# Fitting a helical minibinder to a dephospho-CoA kinase/protein folding accessory domain-containing protein

A protein surface that mixes charged, polar and nonpolar groups poses a problem of balance. A binder must cover the nonpolar atoms, offer partners to the polar groups it shields from water, and do both from a single fold. The site considered here, on a dephospho-CoA kinase/protein folding accessory domain-containing protein from Oscillospiraceae, combines an acidic loop with helices that carry basic, amide and hydrophobic side chains. The binder is a 68-residue protein with four helices. All structures and binding effects described here are predicted by computation, and none has been measured.

Target sequence: MLGLKRGKVELLPHQEEWATKAGDTAAELWQILGDAAVDIQHVGSTSIPAICAKPILDLVVGVRDLKDVLPYRGALEQCGVVFRGEDAPGQLLFVMGDFEKDLRTHHIHVVQWGGEAWENYVNFRDYLTCFPQKAWQYDRCKKELAAEFSDNRNGYTAGKQELIRLLLQEAHTWRAGQRDQGKNEPC

Starting binder sequence: SFDQEAYAILLDVAGNEKDARELYNIYDENFELGGTFEELRQEMARRVPSFTDEQFQEFVKRIQEARI

Predicted complex (target, then binder):
Amino acid sequence: MLGLKRGKVELLPHQEEWATKAGDTAAELWQILGDAAVDIQHVGSTSIPAICAKPILDLVVGVRDLKDVLPYRGALEQCGVVFRGEDAPGQLLFVMGDFEKDLRTHHIHVVQWGGEAWENYVNFRDYLTCFPQKAWQYDRCKKELAAEFSDNRNGYTAGKQELIRLLLQEAHTWRAGQRDQGKNEPC
Amino acid sequence: SFDQEAYAILLDVAGNEKDARELYNIYDENFELGGTFEELRQEMARRVPSFTDEQFQEFVKRIQEARI
């Protein structure tokens, strides 16, 4: 199942179809963007088999310069890929969905290829894929946030941010060590 | 839709719920209008003068991490 209605928070067990659907979307993006895209990958919790996830696919598109994607906004929109703006500094957001049914199906993040954001997405995914106990830590943190406004919101939020920062640091350290050994693939 | 992560970060960074609610409203309005983070910074500074540039930069750092 793919898509989440506005105002709903629902985590599903990992679904093998998510990889196929992300691959189909990546192929469509390649057709539109051509050599404006350096690389396109399935990322986020739907790309990590050990985790429950909201049924919204995350893709990351690596470009040489963010402005290179902007001429393609019209062609992307004709294919249902709608520009939403800069949702973090140096990161553009496009979305897909069945908007008549109020469903979001995809978040498509455009970032500089090989930049910090690119490495964050790729290393975070690969690290959690390789280390299921770390994936379960992250999954539990998200479930506790979704248990919705616990009496200790500040402590819970601070704990979540600290966990993400630590996991990212671990992911980058692990990737660097893997590259020193001549490895460049997920486990 | 409510961005729970952005609100929680603003609450922690601002240090009080009154400012966090107003900052979140500005954030949500800016995003719905397709605004940039520089436009967001300017509007937050205008409507919540107690929210410093240092606090804004901490918000930016944490929102970048949250989008992972």

In the starting model, binder helix 1 lies along target N154, T157, K160 and Q161. Binder helices 2 and 3 meet the target strand and loop that run from R84 to P89, while helix 4 and the terminal residue reach from that loop to the target helices bearing N120, F124, R165 and L168. Each trial makes an edit to the incumbent, the best design so far, and is judged against it.

## The two ends of the binder

Trial 1 changes D to Q at position 12, in helix 1, and is predicted to be harmless but of no benefit. Binder D12 only grazes target N154, whereas the longer, neutral Q12 rests against target A158. This small added contact appears to be worth little, and the starting design remains the incumbent.

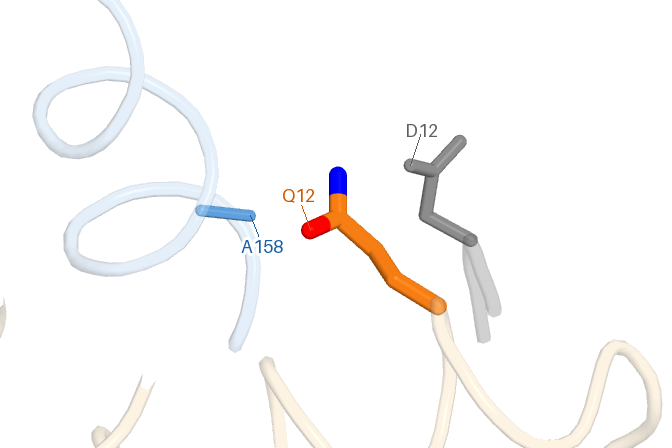
D to Q at binder position 12 beside target A158, with the old side chain gray, the new one orange and the target blue. The close-ups each come from a single predicted structure, whose polar contacts are dashed; only those that persist from model to model count as bonds in the text.

In trial 2, I to Y at position 68, the binder's C-terminus, leaves predicted binding about the same. The isoleucine touches target N120, F124 and L168. Tyrosine keeps these neighbors, adds target Y121 and I164, and forms hydrogen bonds to target N120 and, through its backbone, Y138. Among other shifts, however, binder R67 loses its backbone hydrogen bond to target Y121, and binder A8 leaves target T157. The gains and losses may cancel, and I68 stays.

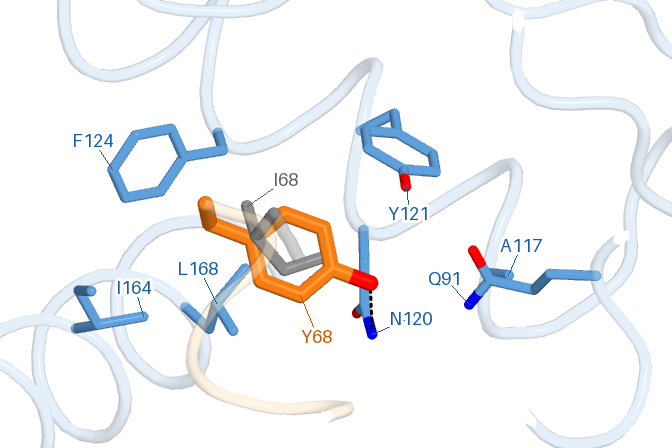
I to Y at binder position 68, among target residues including N120, Y121, F124, I164 and L168.

## The target's acidic loop

Trial 3, V to G at position 60 in helix 4, is predicted to strengthen binding greatly. The valine sits against target P89, while glycine, having no side chain, makes only slight contact with it. Elsewhere, binder Q64 moves from target P89 to A117, and binder K61 is no longer close to the like charge of target R165. Binder S1 gains a hydrogen bond to target R6, and binder E5 meets target T157.

Glycine usually destabilizes a helix, so something probably outweighs that cost. A reasonable inference is that the branched valine acts as a wedge against the rigid proline, and that removing it lets the binder settle into a better position. The G60 design becomes the incumbent.

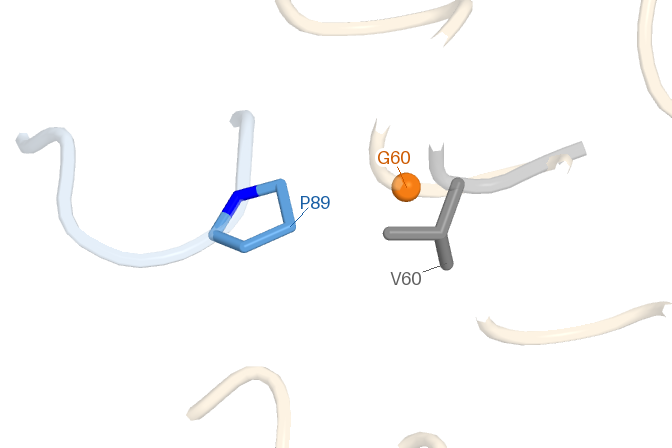
V to G at binder position 60, opposite target P89.

With F to L at position 31, in helix 2, the modelled interface improves in trial 4. The phenylalanine lies across target R84, G85, E86 and D87. Leucine covers the same stretch except for R84, and nearby binder Y27 gains a hydrogen bond to the backbone of target D87. Binder R67 gives up its own bond to that backbone, and the recent contacts of binder E5 with target T157 and binder Q64 with target A117 disappear. The smaller side chain may follow the loop more comfortably and allow Y27 to approach. L31 is carried forward with G60.

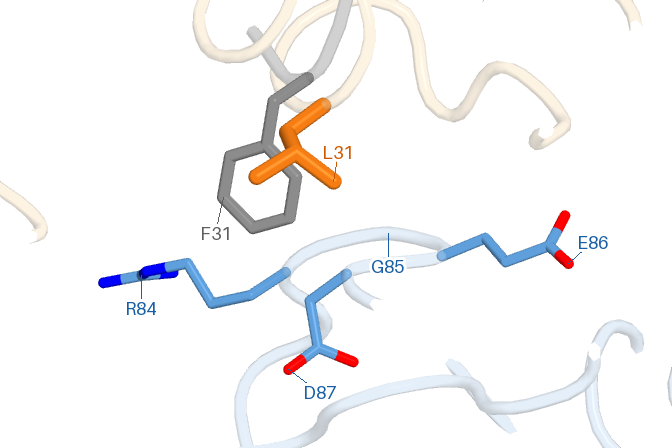
F to L at binder position 31, with target R84, G85, E86 and D87.

## Polar side chains on the target's helices

Trial 5 makes the edit A to D at position 8, in helix 1, with no appreciable effect on predicted binding. Alanine touches target T157. Aspartate keeps that contact and forms a salt bridge with target R153, while binder Q64 loses contact with target A88. A surface salt bridge often returns little, because both charges give up some contact with water to form it, and that may be the case here. The incumbent keeps A8.

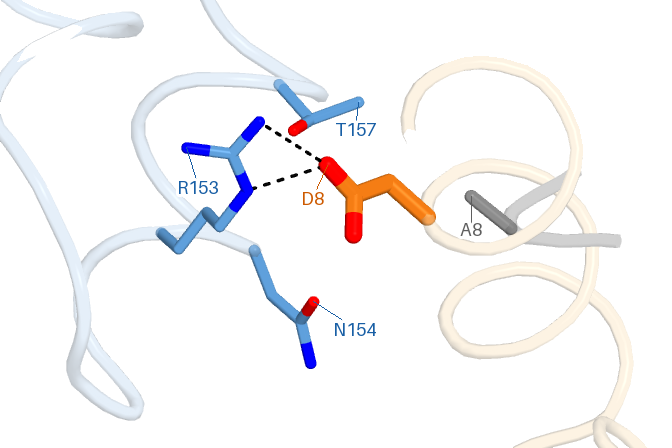
A to D at binder position 8, with target R153, N154 and T157.

Q to Y at position 64, the helix 4 edit of trial 6, is predicted to be harmful. The glutamine lies against target A88 and forms hydrogen bonds to target Q91 and N120, linking the loop to a helix. Tyrosine still bonds to N120, and it also contacts target A117 and bonds to its backbone, but it loses A88 and Q91. Binder A8 also parts from target T157. The flexible amide, with its separate donor and acceptor, seems better suited to this junction than a bulky ring, and Q64 is retained.

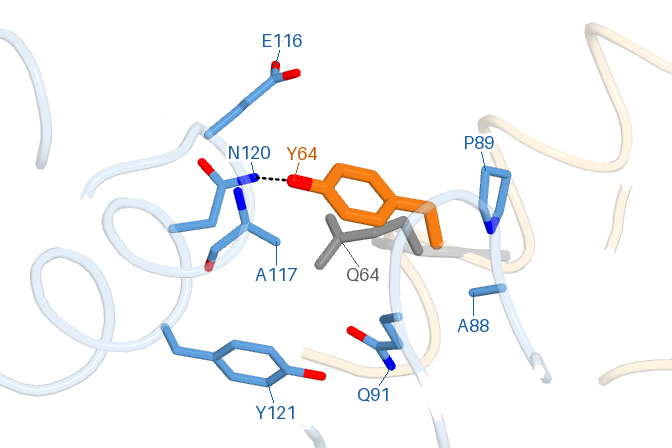
Q to Y at binder position 64, among target residues including A88, P89, Q91, A117 and N120.

In trial 7, Q to E at position 4, in helix 1, is predicted to be neutral. Binder Q4 rests against target R153. Glutamate could in principle pair with that arginine, but in the model it only brushes target G7, R153 and N154 and forms no salt bridge. An opposite charge nearby does not guarantee an ion pair. The edit is not kept.

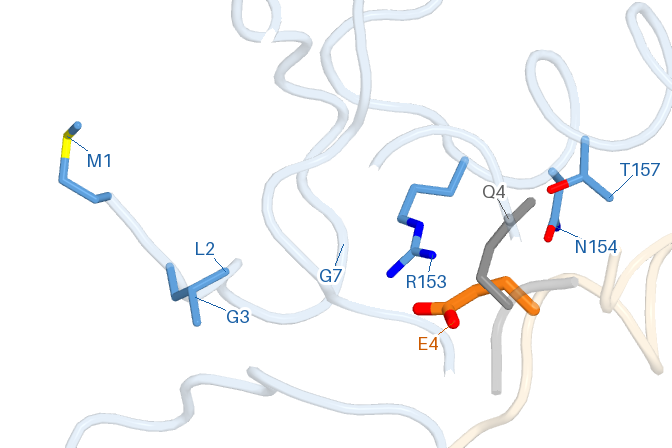
Q to E at binder position 4, with target residues including G7, R153, N154 and T157.

## The contact face of binder helix 4

Trial 8 changes E to L at position 65 and is predicted to be helpful. The glutamate lies against target R165 and forms a salt bridge with it. Leucine gives up the bridge but keeps the contact and extends it to target Q161. Binder I68 now reaches target I164, binder Q64 shifts from target A88 to P89, and binder R62 no longer rests closely against target Q161.

Arginine and glutamine both have hydrocarbon stems beneath their polar tips. Leucine plausibly covers these stems without the cost of stripping water from a carboxylate. L65 joins L31 and G60 in the incumbent.

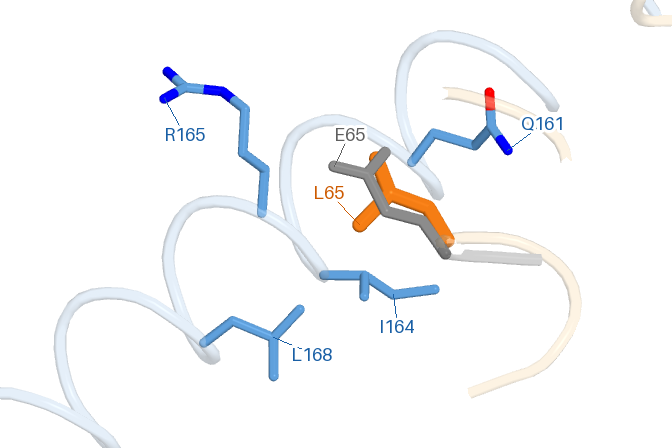
E to L at binder position 65, with target Q161, I164, R165 and L168.

The modelled interface holds steady in trial 9, R to K at position 67. Both residues form a salt bridge with target D87 and a backbone hydrogen bond to target Y121, and lysine also lies closely against D87. Either positive group appears able to serve the aspartate, while the backbone bond needs no particular side chain. R67 stays.

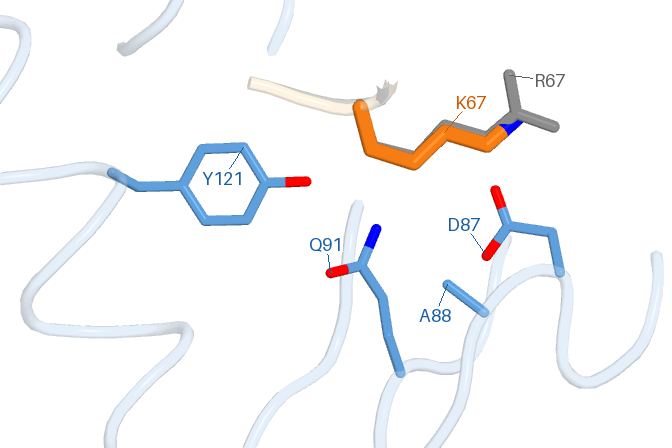
R to K at binder position 67, with target D87, A88, Q91 and Y121.

Trial 10 introduces G to H at position 60, and the modelled interface deteriorates sharply. Histidine presses against target P89, which glycine scarcely reaches, and binder Q64 loses its hydrogen bond to the backbone of that proline. The result agrees with trial 3: valine and histidine differ in chemistry, yet both make fuller contact with P89 and both fare far worse than glycine. Bulk is the likely common cause, and the incumbent keeps G60.

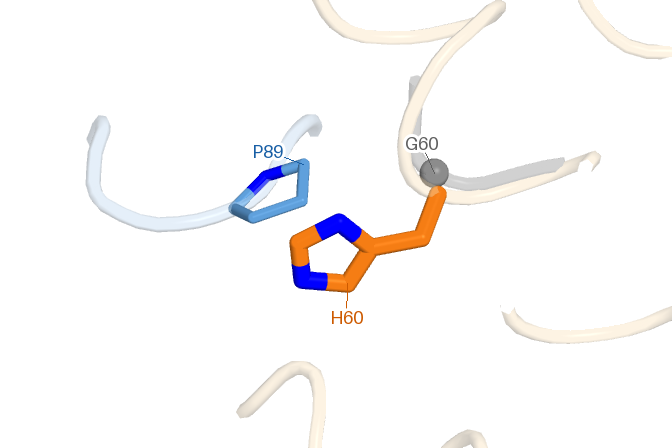
G to H at binder position 60, opposite target P89.

## The helical surface from target R153 to R165

Trial 11 repeats A to D at position 8, now in a design containing L65, and predicted binding is again essentially unchanged. Here the alanine makes only glancing contact with target N154 and T157. Aspartate meets target T157 and R153, forming a salt bridge with the latter, and binder L11 comes against target N154. The same bridge has now brought no clear benefit in two backgrounds, and A8 remains.

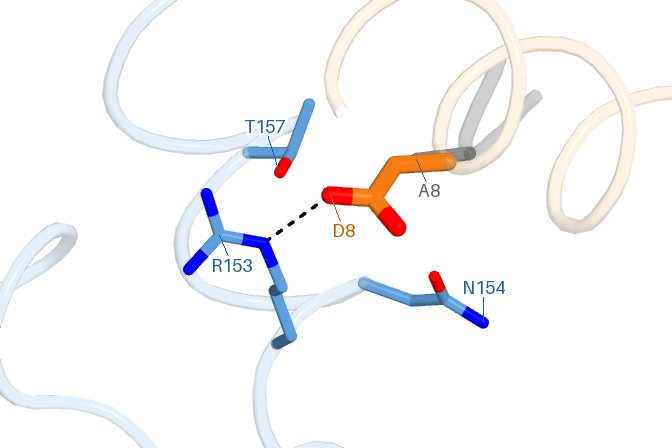
A to D at binder position 8, shown near target R153, N154 and T157.

R to H at position 62, in helix 4, is predicted to be harmless in trial 12. Arginine and histidine each form hydrogen bonds to target Q161 through both backbone and side chain. Since the shorter, mostly uncharged histidine does as well, the length and charge of arginine seem unnecessary here. With nothing gained, the incumbent keeps R62.

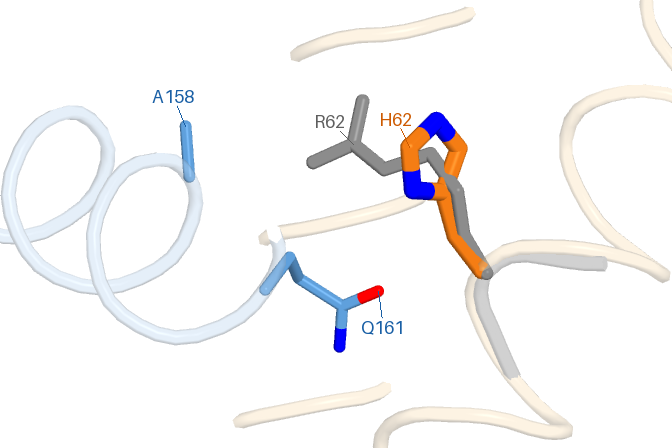
R to H at binder position 62, with target A158 and Q161.

In trial 13, L to V at position 65 makes little difference to predicted binding. Valine preserves leucine's contacts with target Q161 and R165 and adds target I164, although binder R62 now lies near the like charge of R165. The tie supports the reading of trial 8, that nonpolar character matters more here than exact shape. L65 stays in place.

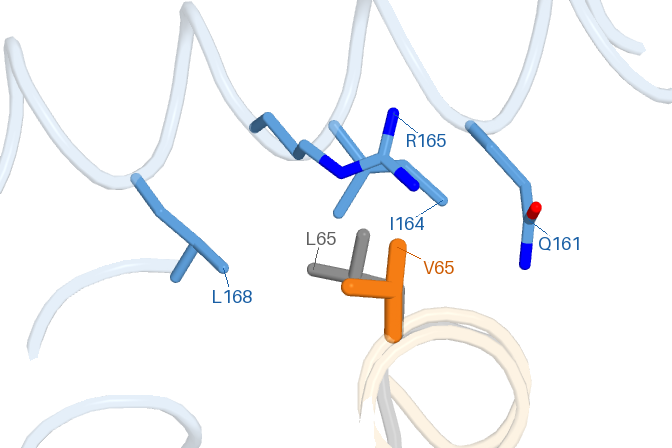
L to V at binder position 65, with target Q161, I164, R165 and L168.

## Contacts outside the binder's helices

Trial 14 changes G to Y at position 35, in the loop between helices 2 and 3, and is predicted to weaken binding greatly. Both residues make the same backbone-to-backbone hydrogen bond with target E86, so the contacts do not explain the loss. Glycine can adopt backbone angles that strain other residues, and this turn may depend on that freedom. G35 is retained.

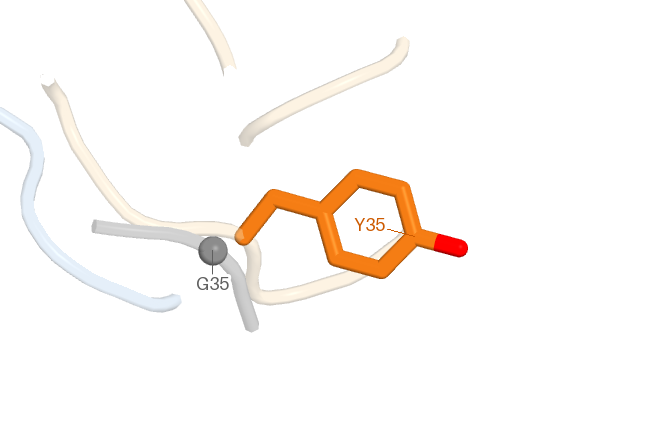
G to Y at binder position 35, with no target residue near enough to be drawn.

I to V at position 68, in trial 15, is predicted to be neither helpful nor harmful. In the incumbent, isoleucine contacts target N120, Y121, F124 and I164. The smaller valine touches target F124 and L168, and elsewhere binder D28 gains a salt bridge with target R6. Together with trial 2, this suggests a tolerant patch in which side chains of quite different sizes can reach F124. The incumbent keeps I68.

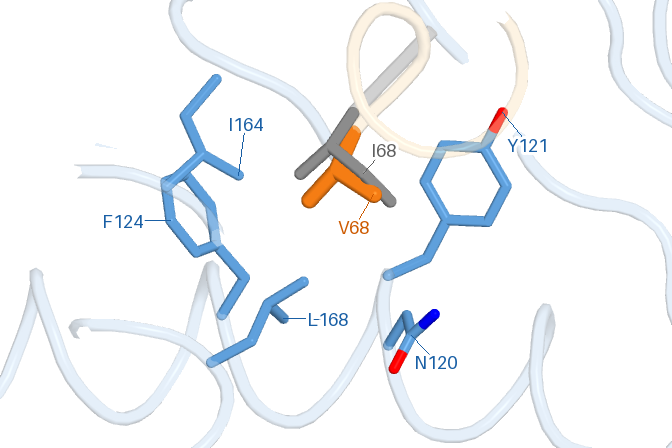
I to V at binder position 68, with target N120, Y121, F124, I164 and L168.

## The interface as a whole

The best design is the one formed in trial 8, which carries V to G at position 60, F to L at position 31 and E to L at position 65. Its interface is modelled with confidence, and it is predicted to bind far better than the starting design.

Final binder sequence: SFDQEAYAILLDVAGNEKDARELYNIYDENLELGGTFEELRQEMARRVPSFTDEQFQEFGKRIQLARI

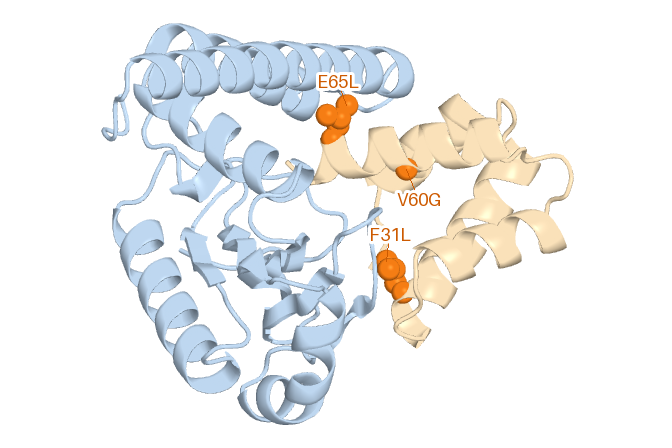
The final complex, with the target pale blue, the binder pale orange and the side chains that differ from the start as orange spheres.

The predictions favor, above all, a binder that fits around the target's acidic loop without crowding it. They prefer glycine at binder position 60, opposite target P89, and at position 35, whose backbone bonds to target E86. Leucine is preferred to phenylalanine at binder position 31, and glutamine to tyrosine at position 64. Binder Y27, F37 and I63 also line this loop, although no trial tests them, and either arginine or lysine at binder position 67 pairs with target D87.

Against the target's helices, the predictions favor a nonpolar residue, leucine or valine, at binder position 65. They accept isoleucine, valine or tyrosine at position 68, beside target F124, and arginine or histidine at position 62, as a hydrogen-bonding partner for target Q161. Binder helix 1 contributes contacts through Q4, E5 and I9, but the polar edits tried at positions 4, 8 and 12 bring no clear gain. The choices to avoid, on these predictions, are glutamate at binder position 65 despite its salt bridge, tyrosine at position 64 and, most of all, a bulky side chain at position 35 or 60.